# A minibinder against an ATP-binding cassette domain

The binder covers a set of largely hydrophobic β-strands on its target, an ATP-binding cassette domain-containing protein from the Terrabacteria group. Leucines and isoleucines fill the middle of this surface, with charged and polar residues around the rim.

Target sequence: FGGDLGFYGRATAKQNLSFFADLAKIPYRKQKKEIERVLDLVDLTSDMNNKVQFFSKGMKQRMHIARALLGDPKLILLDEPTDDLDVEIATNIRKVIKDLAQTNTSILLTSHMMSEVEALSNQIILLGAGKIYAKGTVEEIIEMSN

Starting binder sequence: PFNKVAGINMPLSKDDPRNPGFGNPAGPSKEYLRSLLAALEEAYEQAEDPELKEAIRAAIEIVRKRLAQ

Computed backbone of the complex, before any changes:
Amino acid sequence: FGGDLGFYGRATAKQNLSFFADLAKIPYRKQKKEIERVLDLVDLTSDMNNKVQFFSKGMKQRMHIARALLGDPKLILLDEPTDDLDVEIATNIRKVIKDLAQTNTSILLTSHMMSEVEALSNQIILLGAGKIYAKGTVEEIIEMSN
Amino acid sequence: PFNKVAGINMPLSKDDPRNPGFGNPAGPSKEYLRSLLAALEEAYEQAEDPELKEAIRAAIEIVRKRLAQ
């Protein structure tokens, strides 16, 4: 059972990222350094030779972020990135995201938690029933609610 | 009301400490914004979840507004 959507559980973190680096057309000679870069960004370097099937939920989520970072993209999409994680693991994932937000990578994330989006984003979009109710900076959203 | 919140972190303001361009008077370049717009447009075409598509569309509008400035 894949439970970790898009990863091969019997392969190591490094092997999984090598496979996805190939799919992303990253040149072979650059793949080792690229894999090390993304593992460092999500704090999984010490686990690179461990099989993903033994990763905790939090480690699997960090693997998903690492995969999204392959190729140094301008934008990554994080759909409910802390959903179904306990408080301690969710806090660690938010730290990873916050550190990534200090790079040139733009991050679009969704959440059912306004506080999470406020902590990690400089532009907020309120959605309901498939519609946009408001958008703007945190300050602008607070001002609209008055 | 709303049942989901989306947020985007972009280097749009020199005064936001979460922005990689914090302290840079020029802010993000138009080249950066055009690259981000292209990435958002591709993500919009690929997304299947309607609420995600709406969030991406809103982010596109924000970036386009900045490009017009």

The 69-residue binder meets this surface with a strand and two helices. Its strand, Asn3 to Asn9, forms backbone hydrogen bonds with two target segments, Ile107 to Ser111 and Asn122 to Leu127. Helix 1 lies against target Lys74, Leu75 and Ser106, while helix 2 covers target Leu108, Ile125 and Ile132 and reaches Lys135.

Every structure and effect on binding described here comes from computation, not experiment. Each trial makes substitutions in the parent, meaning the best design up to that point, and is compared with it.

## The strand and its flanking contacts

Trial 1 combines A6V and M10A. In the prediction, this variant seems to bind less strongly than the parent. Both original binder residues contribute through their backbones, Ala6 bonding to target Ile125 and Met10 to target Asn122. The variant cannot be placed reliably on the target. A branched valine may crowd the strand pairing, but its effect cannot be separated from the loss of methionine.

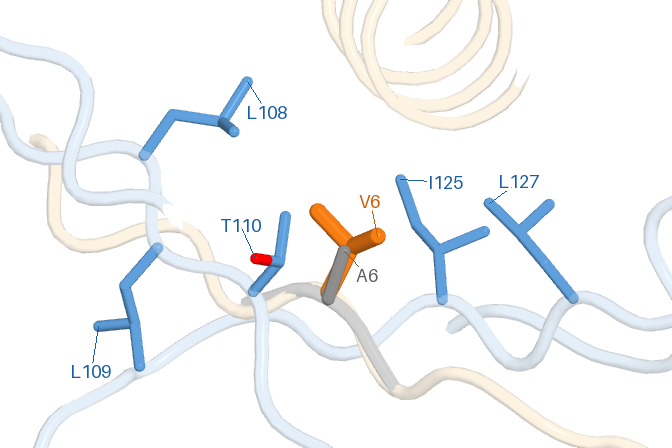
The A6V site, with the old side chain in gray, the new one in orange, and target residues including Leu108, Ile125 and Leu127 in blue. The close-ups each come from a single predicted structure, whose polar contacts are dashed; some don't hold up in repeat predictions, and the text doesn't count them.

Trial 2 makes I8V and I62Y. Under these substitutions, the interface is expected to become much weaker. In the parent, binder Ile8 and Ile62 both rest against target Gln123, and the Ile8 backbone pairs with target Asn122 and Gln123. No dependable arrangement emerges for the variant. Shrinking one side chain while enlarging the other may spoil the fit where the strand and helix 2 converge.

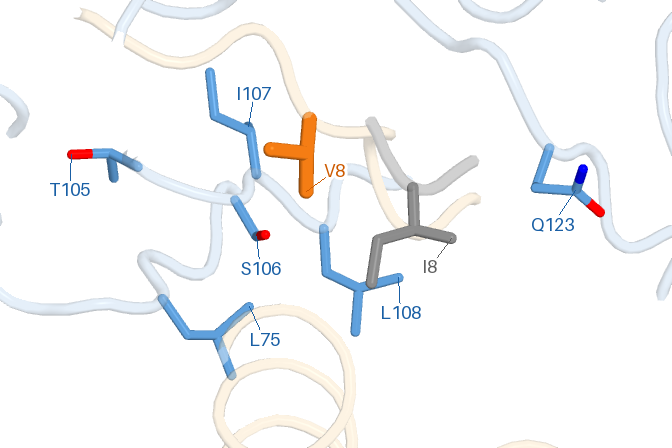
I8V, overlaid on the parent's pose, near target Leu75, Leu108 and Gln123.

Trial 3 makes K14S and S35E. Predicted engagement of the target intensifies. Binder position 14 has no lasting target contact as either lysine or serine. Binder Ser35 touches target Lys74, and glutamate keeps that contact while adding a salt bridge. Elsewhere, binder Leu12, Pro20 and Ile62 gain contacts with target Asn122, Asn104 and Lys135, respectively. Charge pairing is a plausible explanation, although neither substitution is tested alone. Both are carried forward.

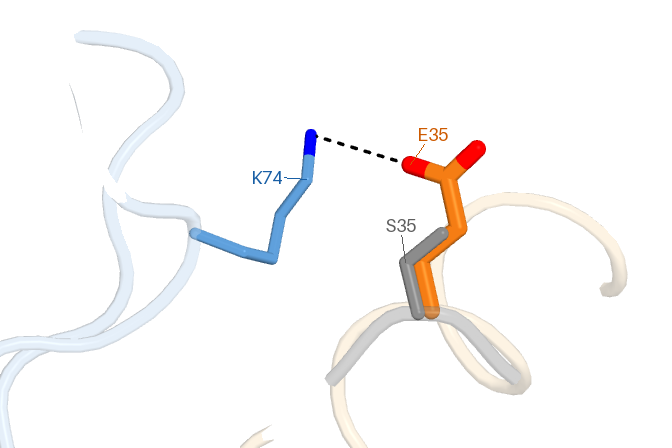
S35E beside target Lys74.

Trial 4 pairs L12R with P20E. Relative to the parent, they make the modelled interaction far weaker. In the binder loop after the strand, Leu12 lies against target Asn122 and Pro20 against target Gln102, Thr103 and Asn104. The variant's placement is too uncertain to show new contacts. Introducing charges at nonpolar contacts while removing proline's rigidity may unsettle this loop.

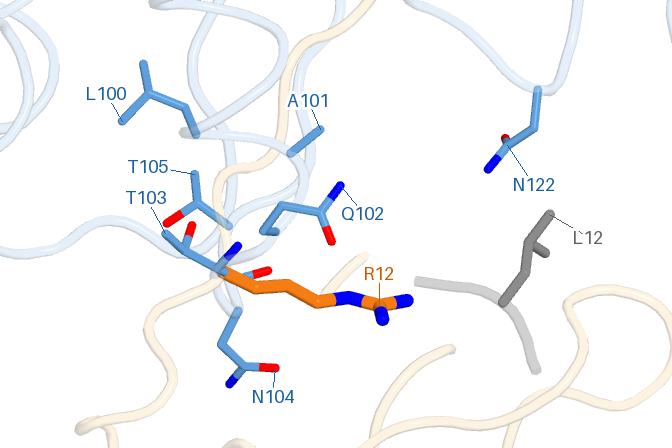
L12R, superimposed on the parent's pose, with target Ala101, Asn104 and Asn122.

## The N-terminal segment and helix 2

Trial 5 introduces F2Y and R18I. The takeaway is that predicted binding deteriorates. Binder Phe2 contacts target Leu126, and tyrosine also reaches Leu127. Binder Arg18 only grazes target Gln102, while isoleucine adds equally faint contacts with Glu118, Ala119 and Ser121. Binder Pro20 loses touch with target Asn104, but these small shifts do not clearly explain the decline.

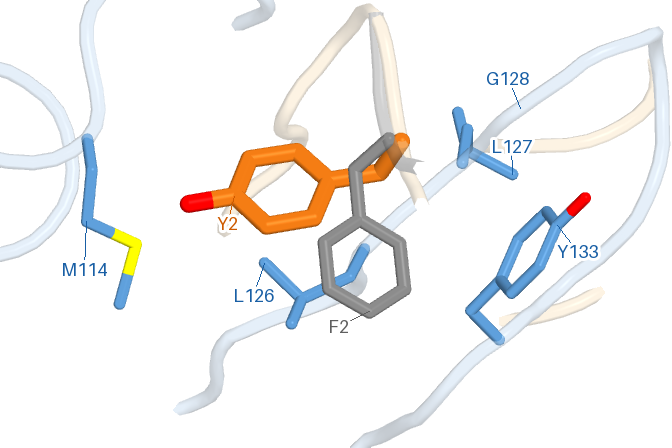
F2Y among target Met114, Leu126, Leu127 and Tyr133.

Trial 6 tests A58F alone. Computed affinity for the target worsens. Binder Ala58, on helix 2, fits against target Ile125 and Ile132, whereas phenylalanine meets Ile125 and Lys135. Contacts also shift farther away: binder Glu51 gains target Leu127 and Ala129, while binder Tyr32 loses its hydrogen bond to the target Ser106 backbone. The ring may be too bulky for the helix to sit as before.

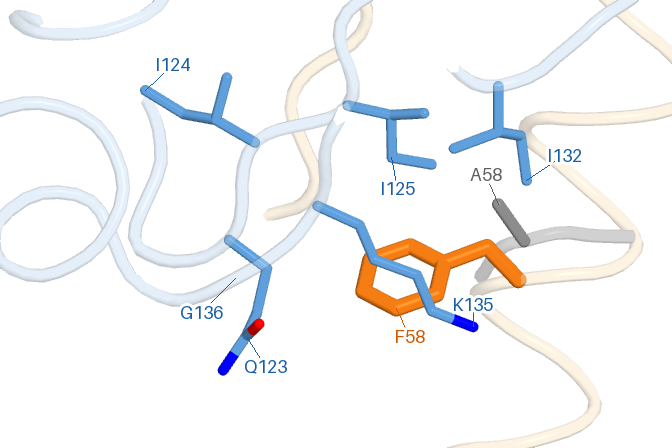
A58F with target Ile125, Ile132 and Lys135.

Trial 7 tests I8L alone. This variant appears, in the model, to bind more strongly than the parent. Binder position 8 keeps its backbone bonds to target Asn122 and Gln123, while its side-chain contact moves from Gln123 to Leu108. Leucine has the same volume as isoleucine but branches farther from the backbone, a shape that probably suits this hydrophobic patch better. I8L joins the parent.

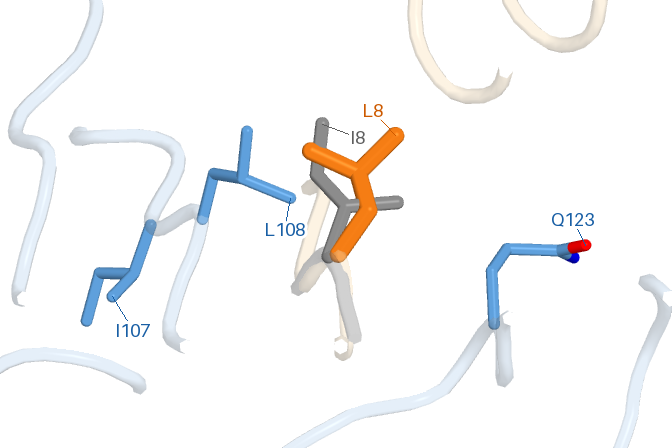
I8L next to target Ile107, Leu108 and Gln123.

Trial 8 combines L8Q and L36I. With this pair, the interface is predicted to become much weaker. The parent's Leu8 contacts target Leu108, and its Leu36, on helix 1, contacts target Leu75 and Ser106. The variant has no trustworthy bound structure. Burying a polar amide against leucine is likely to be costly, although the altered branching at position 36 could also contribute.

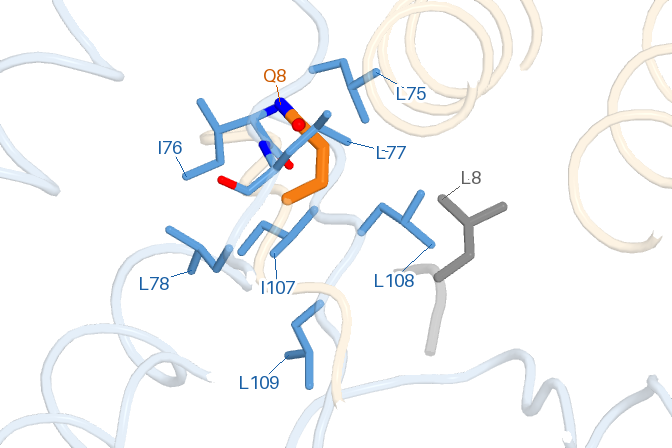
L8Q, placed on the parent's pose, near target Leu75, Leu77 and Leu108.

Trial 9 makes P1L and A58F. Modelled engagement of the target wanes. Binder Pro1 only brushes target Gly128 and Tyr133, and leucine makes fuller contact with Tyr133. Binder Phe58 now retains target Ile125 and Ile132 and adds Lys135, but binder Ala6 loses its packing against Ile125. The result agrees with A58F alone and leaves the effect of P1L unresolved.

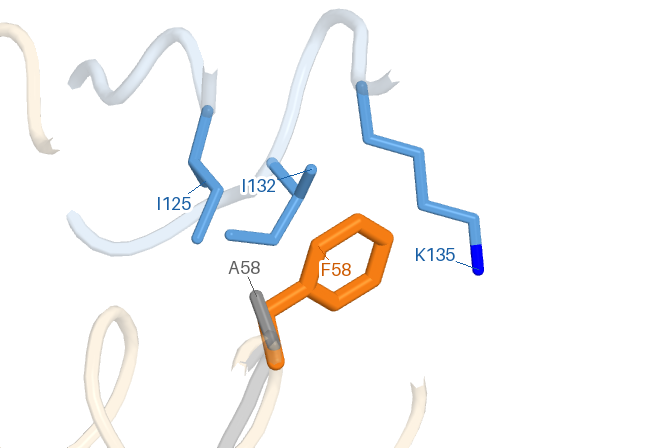
A58F beside target Ile125, Ile132 and Lys135.

Trial 10 pairs L8T with E61A. Compared with the parent, they make the predicted interaction far weaker. Threonine is shorter and more polar than the binder leucine that meets target Leu108, and alanine cannot form the salt bridge that binder Glu61 makes with target Lys135. Either loss could matter, and the variant cannot be positioned well enough to tell which.

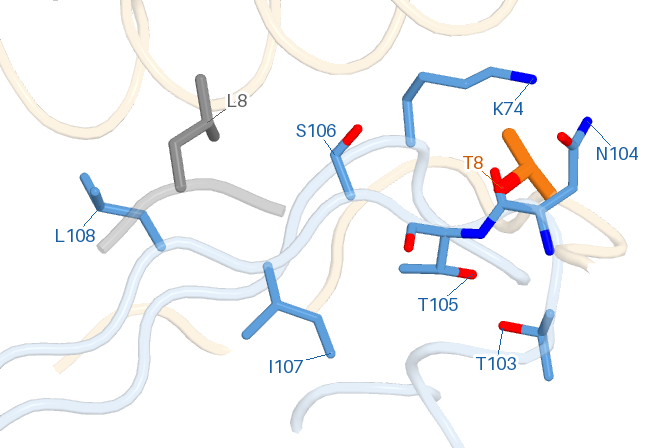
L8T, overlaid on the parent's pose, with target Ser106, Ile107 and Leu108.

Trial 11 introduces N9W and A43V. The upshot is that computed binding deteriorates sharply. At the end of the binder strand, Asn9 hydrogen-bonds to target Asn122. Tryptophan keeps the backbone pairing with target Ile107 and lies against Ala101, Ser121 and Asn122, but gives up that hydrogen bond. Binder position 43 stays in marginal contact with target Leu75. Bulk may be a poor replacement for the polar bond, though the valine could share responsibility.

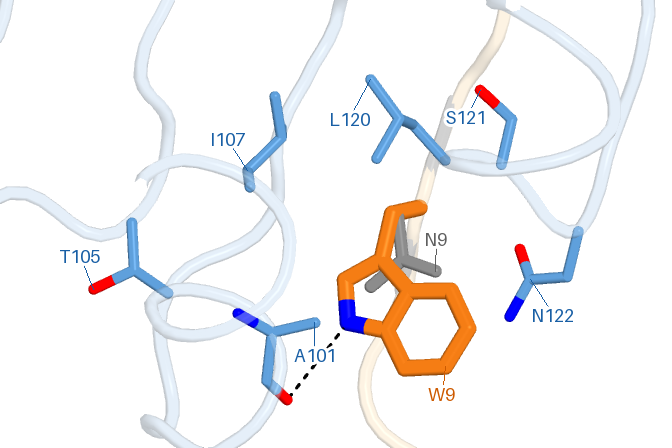
N9W among target Ala101, Ile107, Ser121 and Asn122.

## The helix faces

Trial 12 makes E35K and I56M. Predicted affinity for the target drops. Binder Lys35 still touches target Lys74, but like charges now face each other where there was a salt bridge. On helix 2, binder Met56 contacts target Leu77 in place of the Leu108 that isoleucine reaches. The decline fits a preference for an acid at position 35, without isolating it.

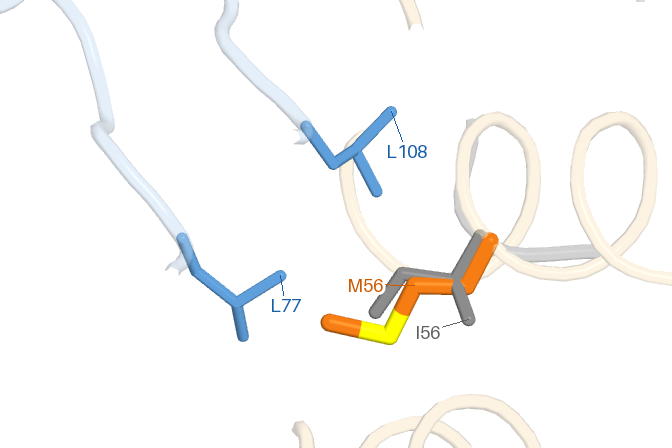
I56M with target Leu77 and Leu108.

Trial 13 combines Y32A and A55Y. The model suggests that this variant binds less strongly than the parent. Binder Tyr32 rests on target Lys74 and Asn104 and hydrogen-bonds to Asn104 and Ser106, and alanine sustains none of this. Binder Tyr55 reaches target Thr110, Ile125 and Leu127, where alanine makes little contact, but binder Asn3 and Lys4 lose their backbone bonds to Leu127. The added packing apparently fails to repay these losses.

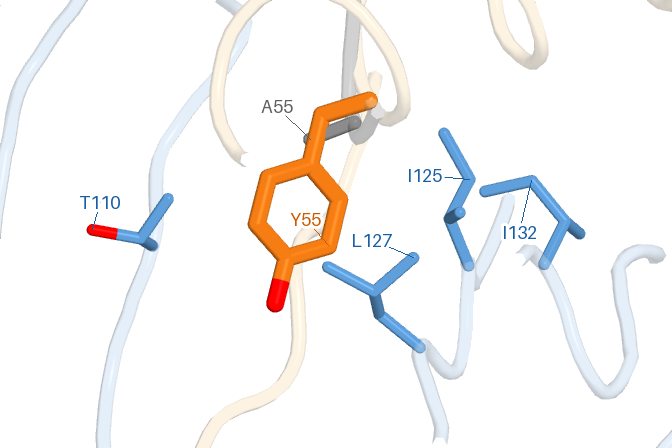
A55Y near target Thr110, Ile125, Leu127 and Ile132.

## The region around target Asp79 and Leu127

Trial 14 tests K4R alone. Under this substitution, the interface is expected to become neither stronger nor weaker. Arginine preserves the binder's salt bridges to target Asp79 and Glu80 and its backbone bond to Leu127, while losing lysine's packing against Glu80 and Thr110. Positive charge seems to matter more here than exact shape. The parent keeps Lys4.

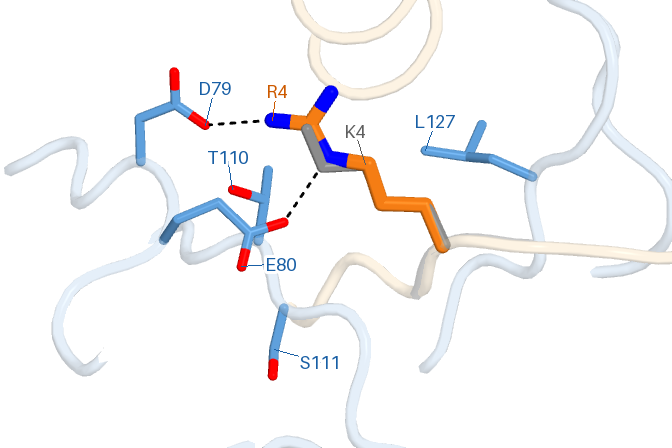
K4R beside target Asp79, Glu80, Thr110 and Leu127.

Trial 15 pairs A6L with R57H. Predicted engagement of the target falls steeply. Binder position 57 makes no persistent target contact in either form. Binder Ala6 touches only target Ile125, while leucine also reaches Leu108, Thr110 and Leu127. However, binder Lys4 loses its salt bridges to target Asp79 and Glu80. The larger side chain may displace the start of the strand, though an indirect effect of R57H remains possible.

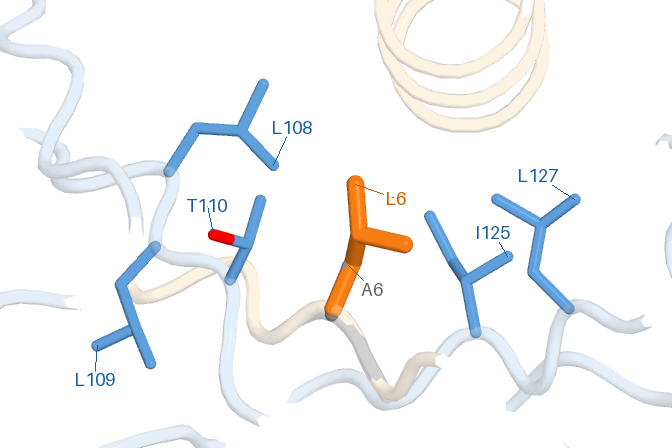
A6L among target Leu108, Thr110, Ile125 and Leu127.

Trial 16 tests E51D alone. Relative to the parent, it leaves the modelled interaction about as strong. Binder Glu51, early in helix 2, skims target Leu127 through Gly130, and the shorter aspartate still brushes Leu127 and Gly130. A change that conserves charge at such a loose contact plausibly matters little. Glu51 stays in the parent.

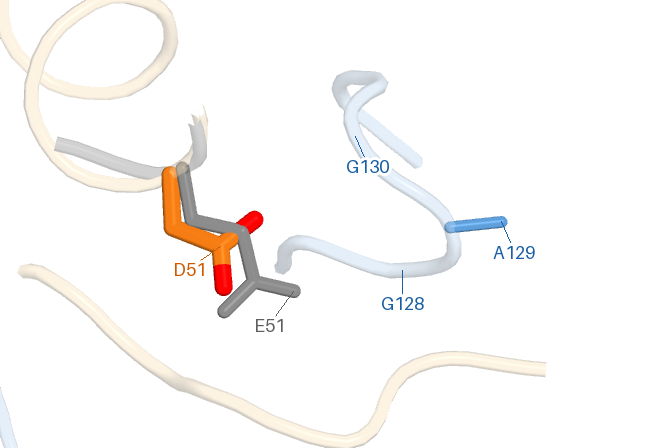
E51D near target Gly128, Ala129 and Gly130.

Trial 17 makes A6V and P20V. The result is that predicted binding deteriorates severely. In the parent, binder Ala6 both touches and hydrogen-bonds to target Ile125, and binder Pro20 meets target Gln102. The variant finds no reliable position. Each enlargement of Ala6 so far accompanies a decline, which suggests limited room, although each comes with a second substitution.

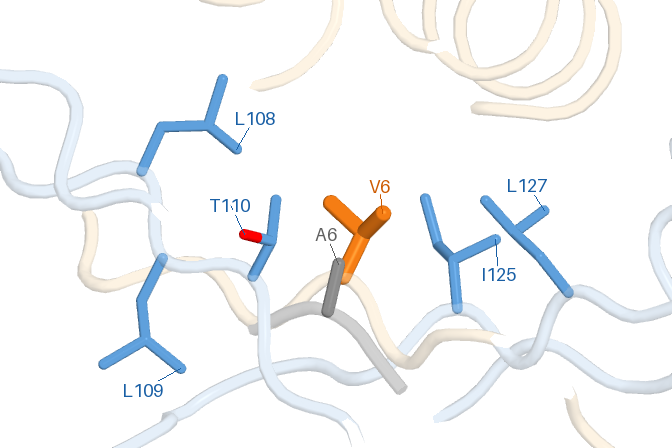
A6V with target Leu108, Thr110, Ile125 and Leu127.

## Helix 1 and the periphery

Trial 18 tests E35G alone. Computed affinity for the target worsens greatly. The binder adopts a different pose, in which position 35 leaves target Lys74 and only grazes Leu127 and Gly130. Losing the salt bridge is probably not the whole cause, since serine and lysine both stay against Lys74 without one. Glycine's flexibility may also destabilize helix 1.

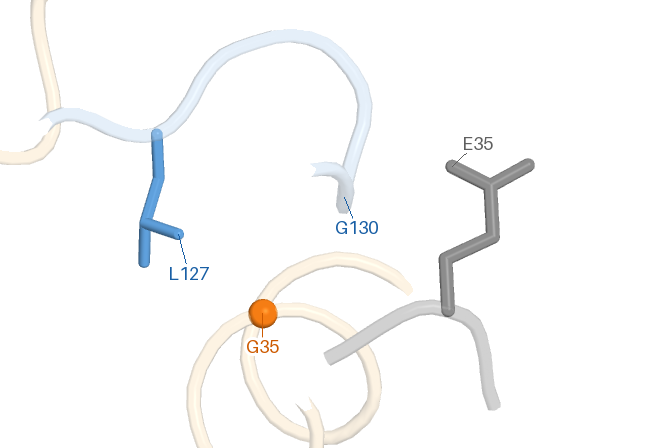
E35G, with the parent superimposed on the new pose, near target Leu127 and Gly130.

Trial 19 combines D16G and R66M. This variant seems, by prediction, to bind more strongly than the parent. Neither binder position, 16 in the loop or 66 on helix 2, has a stable target contact before or after. Binder Leu36 gains a contact with target Lys74, but the contacts do not explain how the improvement arises. Both substitutions are carried forward.

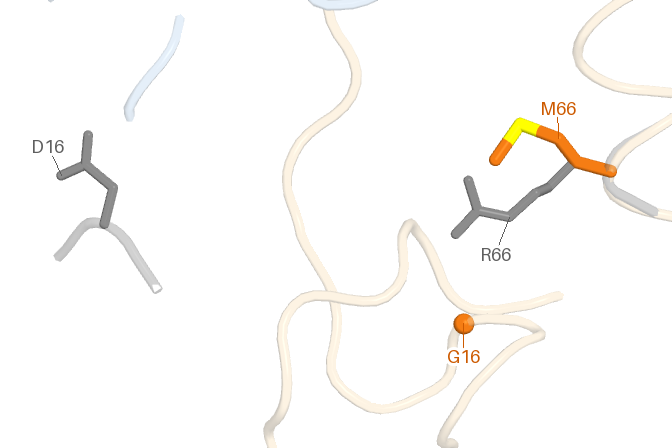
D16G and R66M, with the parent superimposed on the new pose and no target residue near enough to draw.

## The interface as a whole

The best design carries I8L, K14S, D16G, S35E and R66M. It is predicted to bind far more strongly than the starting design, and its interface is modelled with confidence.

Final binder sequence: PFNKVAGLNMPLSSDGPRNPGFGNPAGPSKEYLRELLAALEEAYEQAEDPELKEAIRAAIEIVRKMLAQ

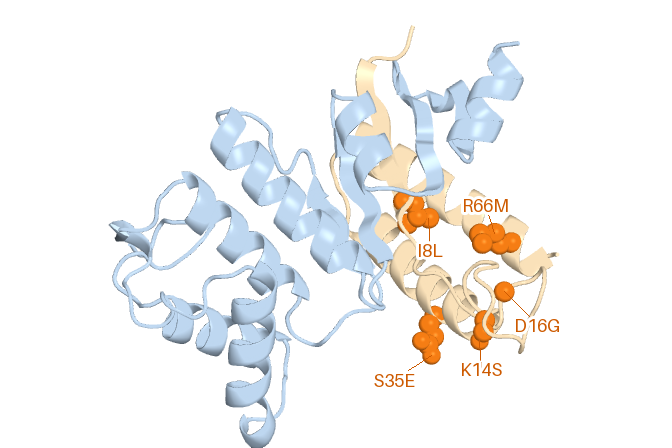
The final complex, with the target in pale blue, the binder in pale orange, and side chains that differ from the start as orange spheres.

The predictions favor a binder whose strand, positions 3 to 9, keeps its backbone pairing with both target segments. Leucine fares best of the residues tried at position 8, against target Leu108. Position 4 accepts lysine or arginine opposite target Asp79 and Glu80. Evidence from paired substitutions supports a small alanine at 6 and a hydrogen-bonding asparagine at 9. Binder Val5 supplies hydrophobic contact with target Met114, Val117 and Leu126, with no alternative tested.

On the helices, the favored design places glutamate at 35 opposite target Lys74 and alanine at 58 against target Ile125 and Ile132. It also retains binder Tyr32 for hydrogen bonds to target Asn104 and Ser106, aliphatic residues at 36, 39 and 40 over target Leu75, isoleucines at 56 and 62, and Glu61 opposite target Lys135, although their individual contributions are not isolated.

The clearest things to avoid, by prediction, are glycine at binder position 35 and phenylalanine at 58. Paired trials also argue against larger residues at 6 and 9, smaller or polar ones at 8, lysine at 35, and charges at 12 and 20. Added bulk often makes new contacts while others are lost, so the predictions favor side chains that fit without disturbing the strand pairing or the salt bridges at the rim.